A surface that mixes charged, polar and oily side chains poses a chemical problem: a binder has to cover the oily patches without leaving the polar groups cut off from water and unpaired. Here that surface belongs to a penicillinase repressor from Planctomycetota, and the binder is a helical minibinder of 68 residues.

Target sequence: MSETDPSPRELDVLKALWELGSGSVREVHQRMCPDGELAFNTIQTLLRIMETKGLVRHRADGRTFVYEPTYSRDRVTSRLLHRTFDGALDQVVLSLLQVKDASESELRELERLIAAARKRKAAEGEPGSKGG

Starting binder sequence: MRKYTREEALAELEEMWKEYGGDKPFETYLAELYADLQGHGPETEDEFLNLLAVFYEEEKEYIEAANR

Every complex here is a model, and every binding outcome is predicted from those models rather than measured. All substitutions are in the binder, and each mutant is made from, and compared with, the best design so far.

## Positions 20 and 40

Does changing tyrosine 20 to lysine and histidine 40 to phenylalanine gain or lose affinity? It loses predicted affinity, so the starting design stays.

Tyr20 rests against the target's Phe40 and Asn41. The binder's His40, in a loop, hydrogen-bonds to the target's Ser7 and touches its Arg9, Glu10 and Leu46. Phenylalanine cannot make that bond, and lysine offers no ring for packing. The mutant cannot be placed reliably on the target, and either substitution could be responsible.

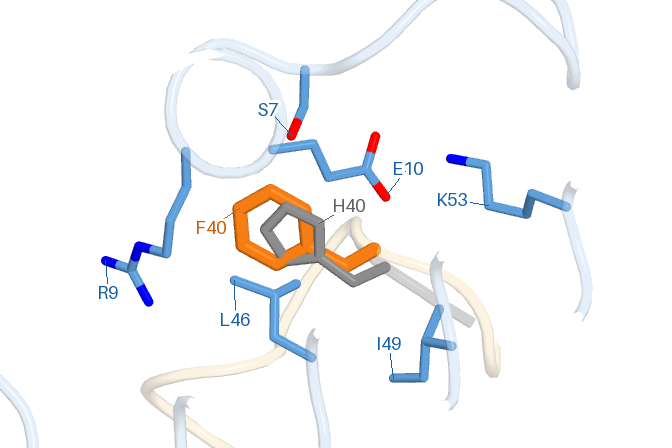
Histidine 40 to phenylalanine near the target's Ser7, Arg9, Glu10 and Leu46, with the old side chain gray, the new one orange and target residues blue. Here and below, any dashes link polar atoms that lie close in one sampled model; the text counts only contacts that most of the models share.

## Position 34

What would you anticipate from tyrosine 34 to phenylalanine? Essentially no change in predicted binding, and the substitution is not kept.

Neither ring makes a lasting contact with the target from this position in helix 2, so the hydroxyl that is removed probably contributes little to the interface.

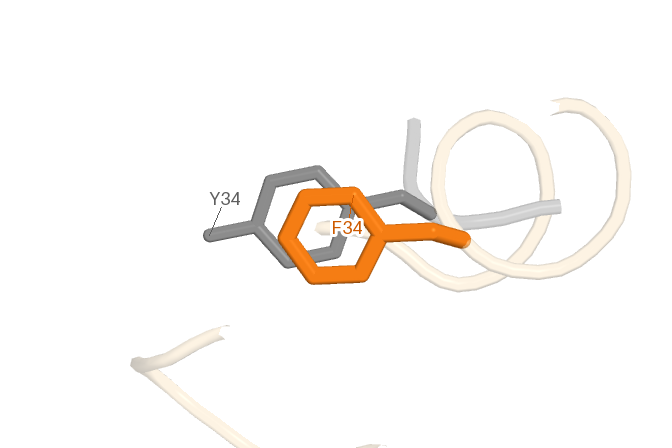
Tyrosine 34 to phenylalanine, with no target residue close enough to draw.

## Position 64

Does glutamate 64 to alanine undermine what the design already does well? No, predicted binding keeps pace, and the starting design stays.

This helix 3 position has no steady partner on the target before or after, which may be why its charge is dispensable.

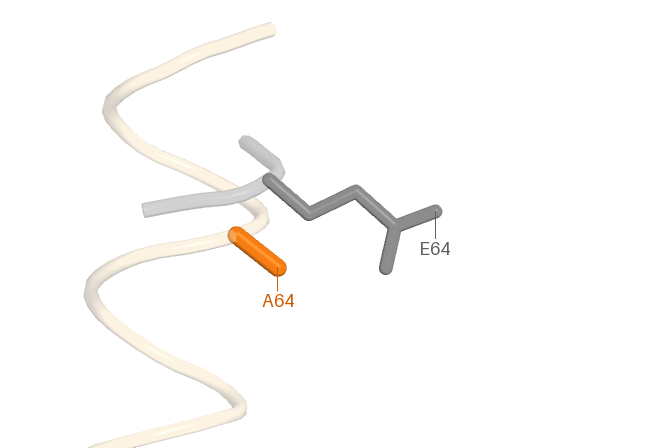
Glutamate 64 to alanine, with no target residue close enough to draw.

## Positions 37 and 39

How do leucine 37 to phenylalanine and glycine 39 to aspartate rate together? Harmful, the prediction says, and neither is kept.

Leu37, in helix 2, fits against the target's Thr45 and Leu46, while Gly39 makes no stable contact. The mutant has no dependable binding position. A larger ring might crowd the target's helix, or aspartate might strain a loop that needs glycine's flexibility.

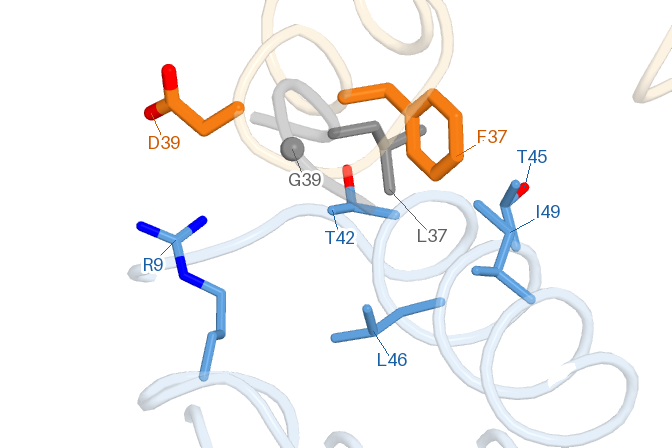
Leucine 37 to phenylalanine and glycine 39 to aspartate near the target's Arg9, Thr42, Thr45 and Leu46.

## Positions 55 and 67

Do phenylalanine 55 to aspartate and asparagine 67 to glutamine compromise recognition of the target? Yes, modelled recognition suffers, and both are dropped.

In helix 3, Phe55 covers the target's Thr45, Arg48 and Ile49, whereas Asn67 only grazes its Arg63. No convincing complex forms afterward. Putting a small charged group against an oily patch is a plausible cause, though the pair does not isolate it.

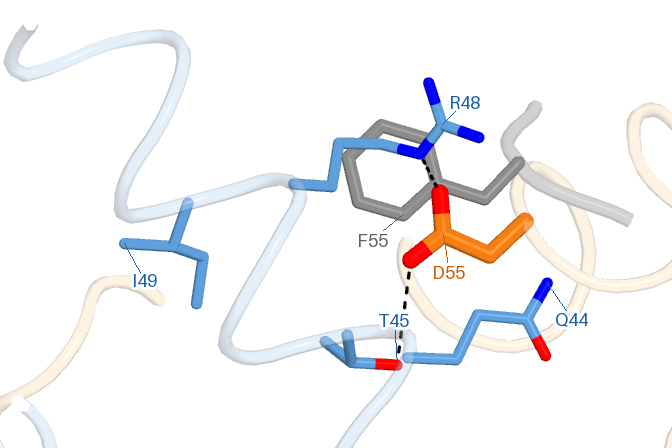
Phenylalanine 55 to aspartate near the target's Gln44, Thr45, Arg48 and Ile49.

## Positions 62 and 64

Is affinity gained or lost with tyrosine 62 to glutamate and glutamate 64 to alanine? Predicted affinity is gained, and both substitutions carry forward.

Tyr62, in helix 3, lies against the target's Ala60, Arg63 and Phe65 and hydrogen-bonds to the backbone of its Gly62. Glu62 instead hydrogen-bonds to His58 on a target strand, touching both that residue and Phe65. The binder's Glu59 now also reaches Phe65, and its Ile63 meets the target's Arg63 and Phe65. Since Ala64 alone is neutral, Glu62 probably drives the gain, perhaps by pairing with the histidine while leaving its neighbours room to pack.

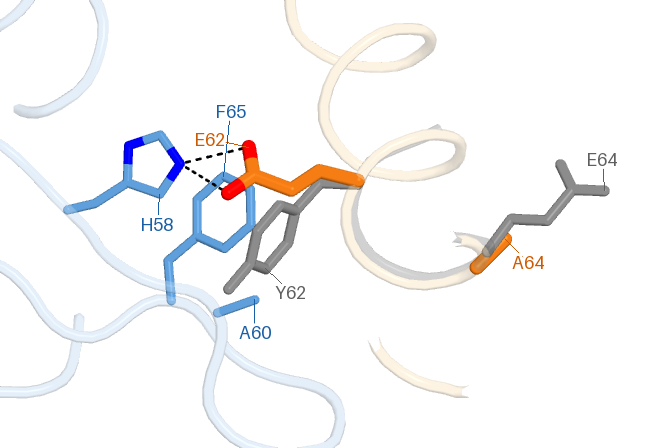
Tyrosine 62 to glutamate and glutamate 64 to alanine, with the old binder laid onto the new pose and the target's His58, Ala60 and Phe65 drawn.

## Position 63

What outcome would you expect from isoleucine 63 to valine? Essentially no change in computed binding, so Ile63 stays.

The shorter valine keeps the target's Arg63 but no longer reaches its Phe65. That loss seems cheap, possibly because other binder residues also cover the ring.

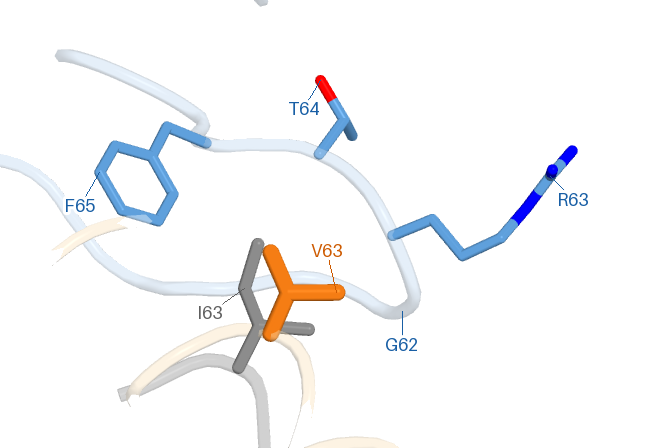
Isoleucine 63 to valine near the target's Arg63 and Phe65.

## Position 63 again

Does isoleucine 63 to phenylalanine undermine the best design so far? No, it is predicted to keep pace, and Ile63 again stays.

The ring retains the target's Arg63 and Phe65 and adds its Ala60 and Thr64. Touching more of this strand and loop surface brings no evident reward.

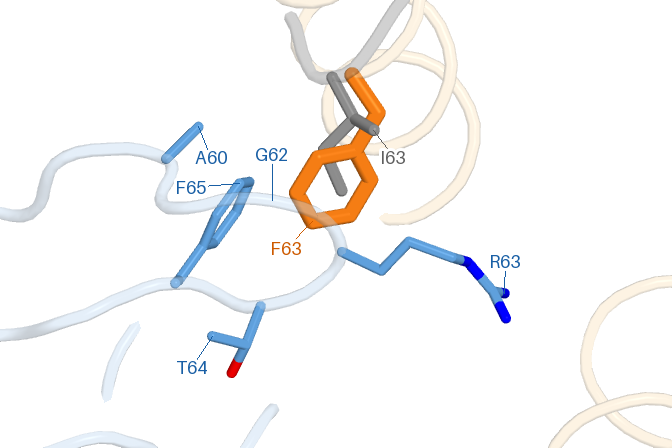
Isoleucine 63 to phenylalanine near the target's Ala60, Arg63, Thr64 and Phe65.

## Position 37

How would you rate leucine 37 to serine? Harmful to predicted binding, so leucine is retained.

Leu37 nestles against the target's Thr42, Thr45 and Leu46, and the small, polar serine holds none of them. The binder's His40 also loses its bond to the target's Ser7. New contacts from Ile63 and Asn67 to the target's Thr64 and Gly62 backbone do not compensate. The site appears to need nonpolar bulk.

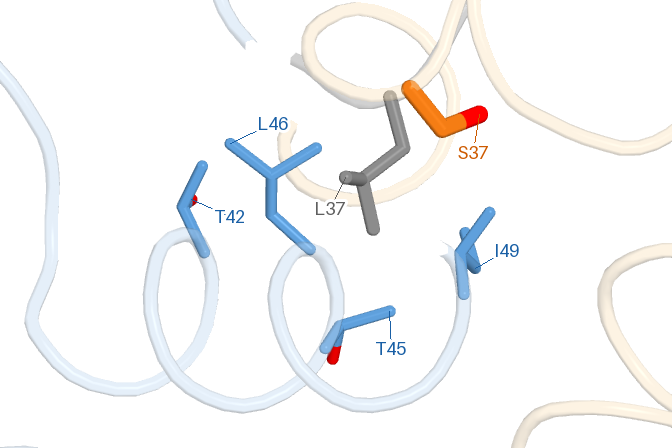
Leucine 37 to serine near the target's Thr42, Thr45 and Leu46.

## Position 55

Does phenylalanine 55 to glutamine compromise recognition? Yes, severely, according to the prediction, and it is discarded.

In the best design so far, Phe55 presses on the target's Arg48, Ile49 and Thr52, with a backbone hydrogen bond to Arg48. With glutamine, the binder finds no reliable placement. This single substitution shows that Phe55 matters in the model, probably because a polar amide cannot replace its broad hydrophobic face.

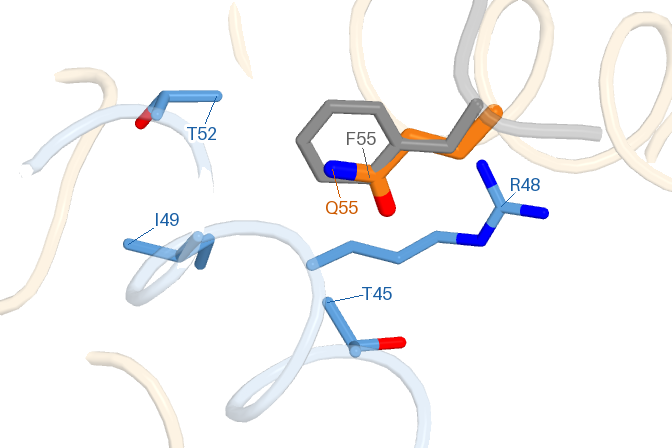
Phenylalanine 55 to glutamine near the target's Arg48, Ile49 and Thr52.

## Position 58

Does glutamate 58 to tryptophan gain or lose affinity? It loses a great deal of predicted affinity, so Glu58 remains.

Glu58, in helix 3, forms a salt bridge with the target's Arg48. Tryptophan removes the negative charge and adds a bulky ring, and either effect could explain why no trustworthy complex emerges.

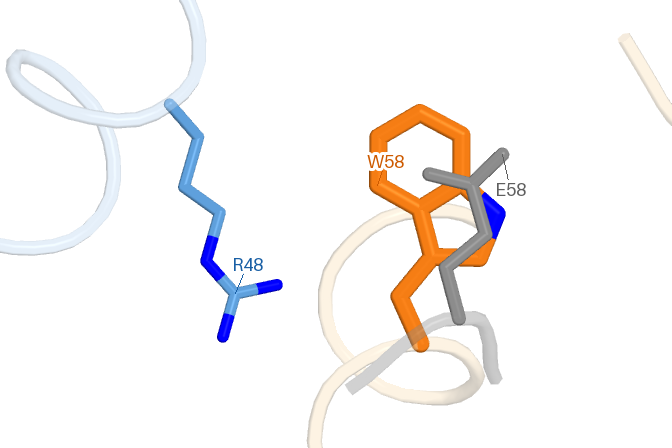
Glutamate 58 to tryptophan near the target's Arg48.

## Position 66

If you tried alanine 66 to isoleucine, what would you anticipate? Essentially no change in modelled binding, and alanine stays.

Near the end of helix 3, Ala66 just brushes the target's Ala60. Isoleucine makes fuller contact with it, but this small patch apparently adds little.

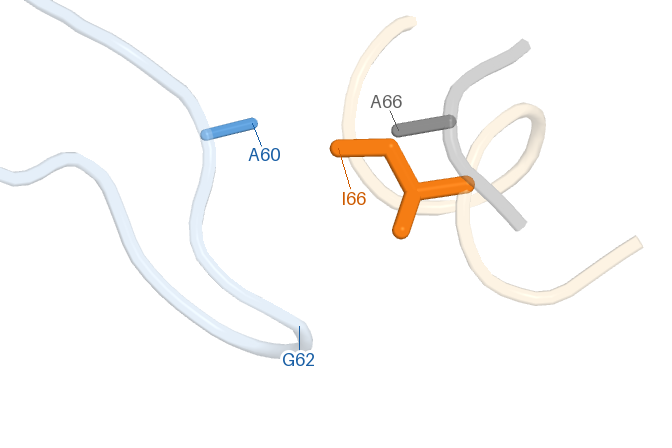
Alanine 66 to isoleucine near the target's Ala60 and Gly62.

## Positions 36 and 63

Do aspartate 36 to phenylalanine and isoleucine 63 to tryptophan undermine the design? Yes, predicted binding weakens, and neither is kept.

Asp36, in helix 2, hydrogen-bonds to the target's Thr42. Phe36 gives up that bond, keeps a backbone bond with the target's Arg9, and spreads over its Arg9, Leu38, Thr42 and Leu46. Trp63 adds the target's Gly62 and Thr64 to its contacts. Elsewhere, the binder's Leu33 and Glu62 lose their packing against the target's Asn41 and His58, respectively. The added bulk may disturb the fit, but neither substitution can be blamed alone.

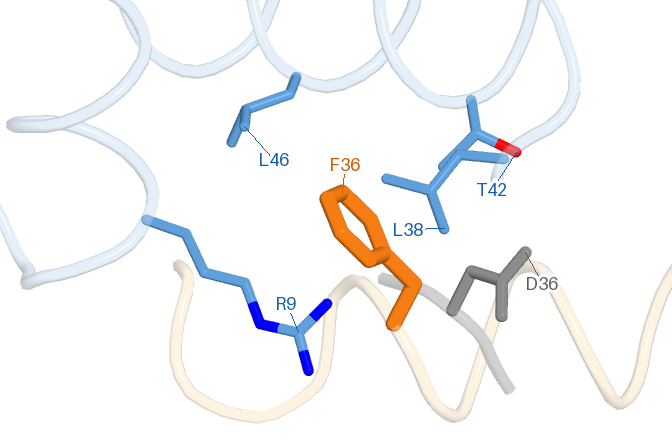
Aspartate 36 to phenylalanine near the target's Arg9, Leu38, Thr42 and Leu46.

## Positions 29 and 52

How do tyrosine 29 to leucine and leucine 52 to aspartate rate? Very harmful to computed binding, and both are dropped.

Tyr29, in helix 2, leans on the target's Asn41, and Leu52, in helix 3, on its Thr45. The mutant's position on the target is uncertain. Burying a charge at 52 could be costly, as could losing the ring at 29.

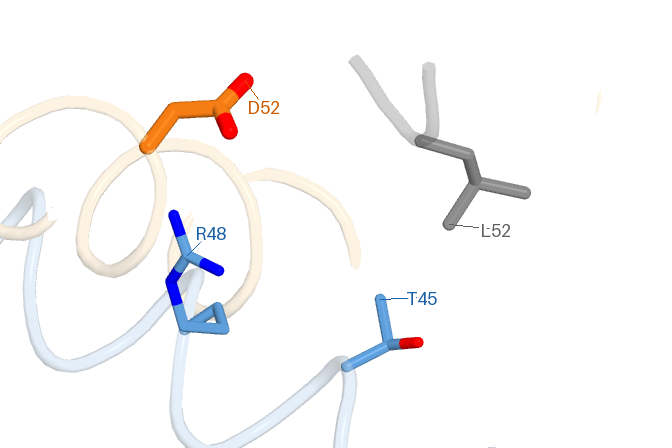
Leucine 52 to aspartate, with the mutant laid onto the earlier design's pose near the target's Thr45 and Arg48.

## Position 57

Does glutamate 57 to arginine compromise recognition? No, predicted recognition improves, and Arg57 carries forward.

Neither side chain steadily touches the target from this helix 3 position, so direct contacts do not explain the result. Elsewhere, the binder's Leu33, Asp36 and Ile63 gain packing against the target's Thr42, Leu38 and Thr64, respectively. A positive charge might stabilize this glutamate-rich helix, but that is conjecture.

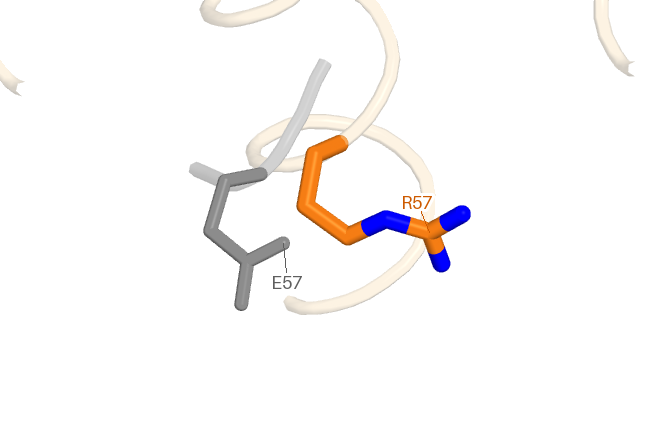
Glutamate 57 to arginine, with no target residue close enough to draw.

## Positions 51 and 63

Is affinity gained or lost with leucine 51 to histidine and isoleucine 63 to tyrosine? Predicted affinity falls sharply, and neither is kept.

Leu51, in helix 3, meets the target's Ile49, while Ile63 lies along its Arg63, Thr64 and Phe65. The mutant yields no credible complex. Because position 63 tolerates phenylalanine, a polar histidine against Ile49 is the likelier cause, though it is not tested alone.

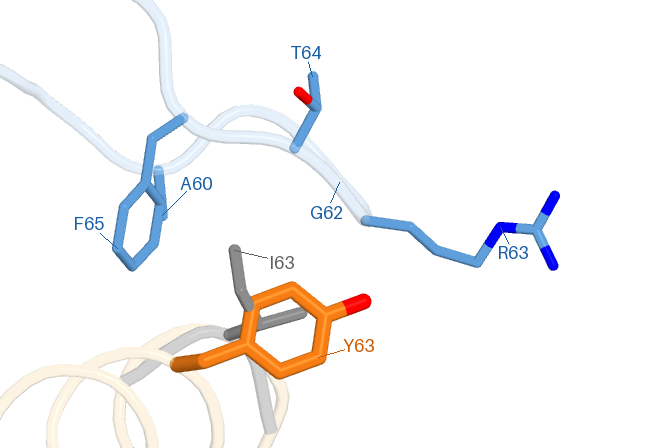
Isoleucine 63 to tyrosine near the target's Arg63, Thr64 and Phe65.

## Positions 37 and 55

What would you expect from leucine 37 to alanine with phenylalanine 55 to tyrosine? A large decline in predicted binding, so both are discarded.

Leu37 and Phe55 together cover Thr42, Thr45, Leu46, Arg48 and Ile49 on the target's helix, and the mutant cannot be seated with any certainty. Alanine may leave a gap, as serine seems to, and tyrosine may bury an unpaired hydroxyl. Their shares are unknown.

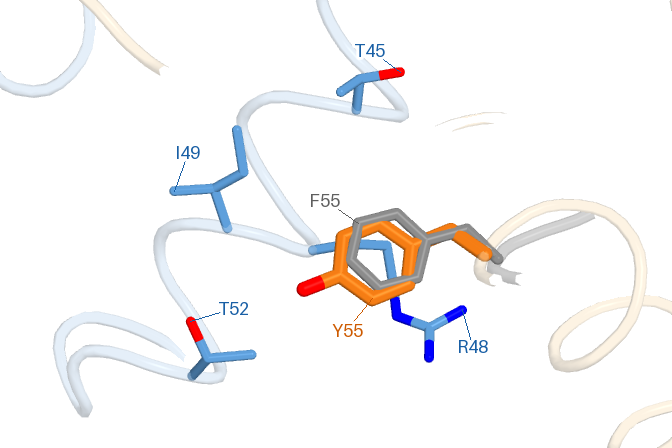
Phenylalanine 55 to tyrosine near the target's Thr45, Arg48, Ile49 and Thr52.

## Position 29

Does tyrosine 29 to phenylalanine undermine the best design so far? No, it is predicted to build on it, and Phe29 is kept.

Tyr29 at this stage hydrogen-bonds to the target's Asn41, whereas Phe29 simply lies against it. The binder's Asp36 also loses touch with the target's Leu38. These contacts do not readily explain a gain. Perhaps pulling the hydroxyl out of water costs more than its bond repays.

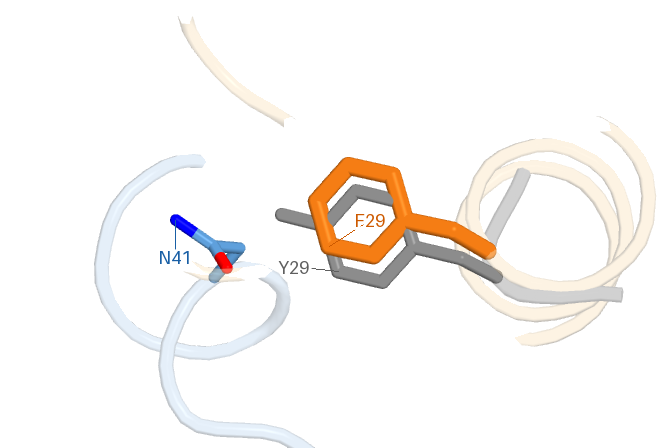
Tyrosine 29 to phenylalanine near the target's Asn41.

## What this target wants

The overall best design combines tyrosine 29 to phenylalanine, glutamate 57 to arginine, tyrosine 62 to glutamate and glutamate 64 to alanine. Its predicted binding is far better than the starting design's, and its interface is modelled with confidence.

Final binder sequence: MRKYTREEALAELEEMWKEYGGDKPFETFLAELYADLQGHGPETEDEFLNLLAVFYREEKEEIAAANR

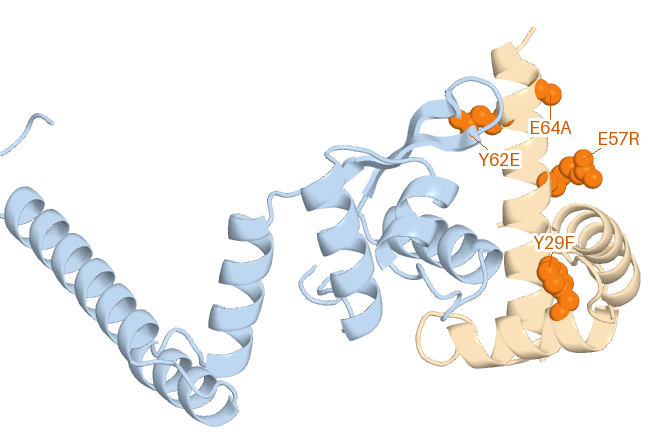
The whole final complex, with the target pale blue, the binder pale orange and side chains that differ from the start as orange spheres.

The predictions favor hydrophobic cover for the target's helix around Thr45, Leu46 and Ile49. The binder's Leu37 and Phe55 have the clearest support, with Leu51 and Leu52 implicated only through paired substitutions. Around that core they favor matched polar partners: Glu58 for the target's Arg48, Glu62 for its His58 and, less certainly, Asp36 for its Thr42 and His40 for its Ser7. They also prefer phenylalanine to tyrosine at binder position 29, and arginine to glutamate at 57.

Binder positions 34, 63, 64 and 66 tolerate the single substitutions tried, and extra bulk at 63 or 66 earns no clear gain. The changes to avoid, on these predictions, are shrinking the core side chains, making them polar, and trading paired acidic groups for large rings.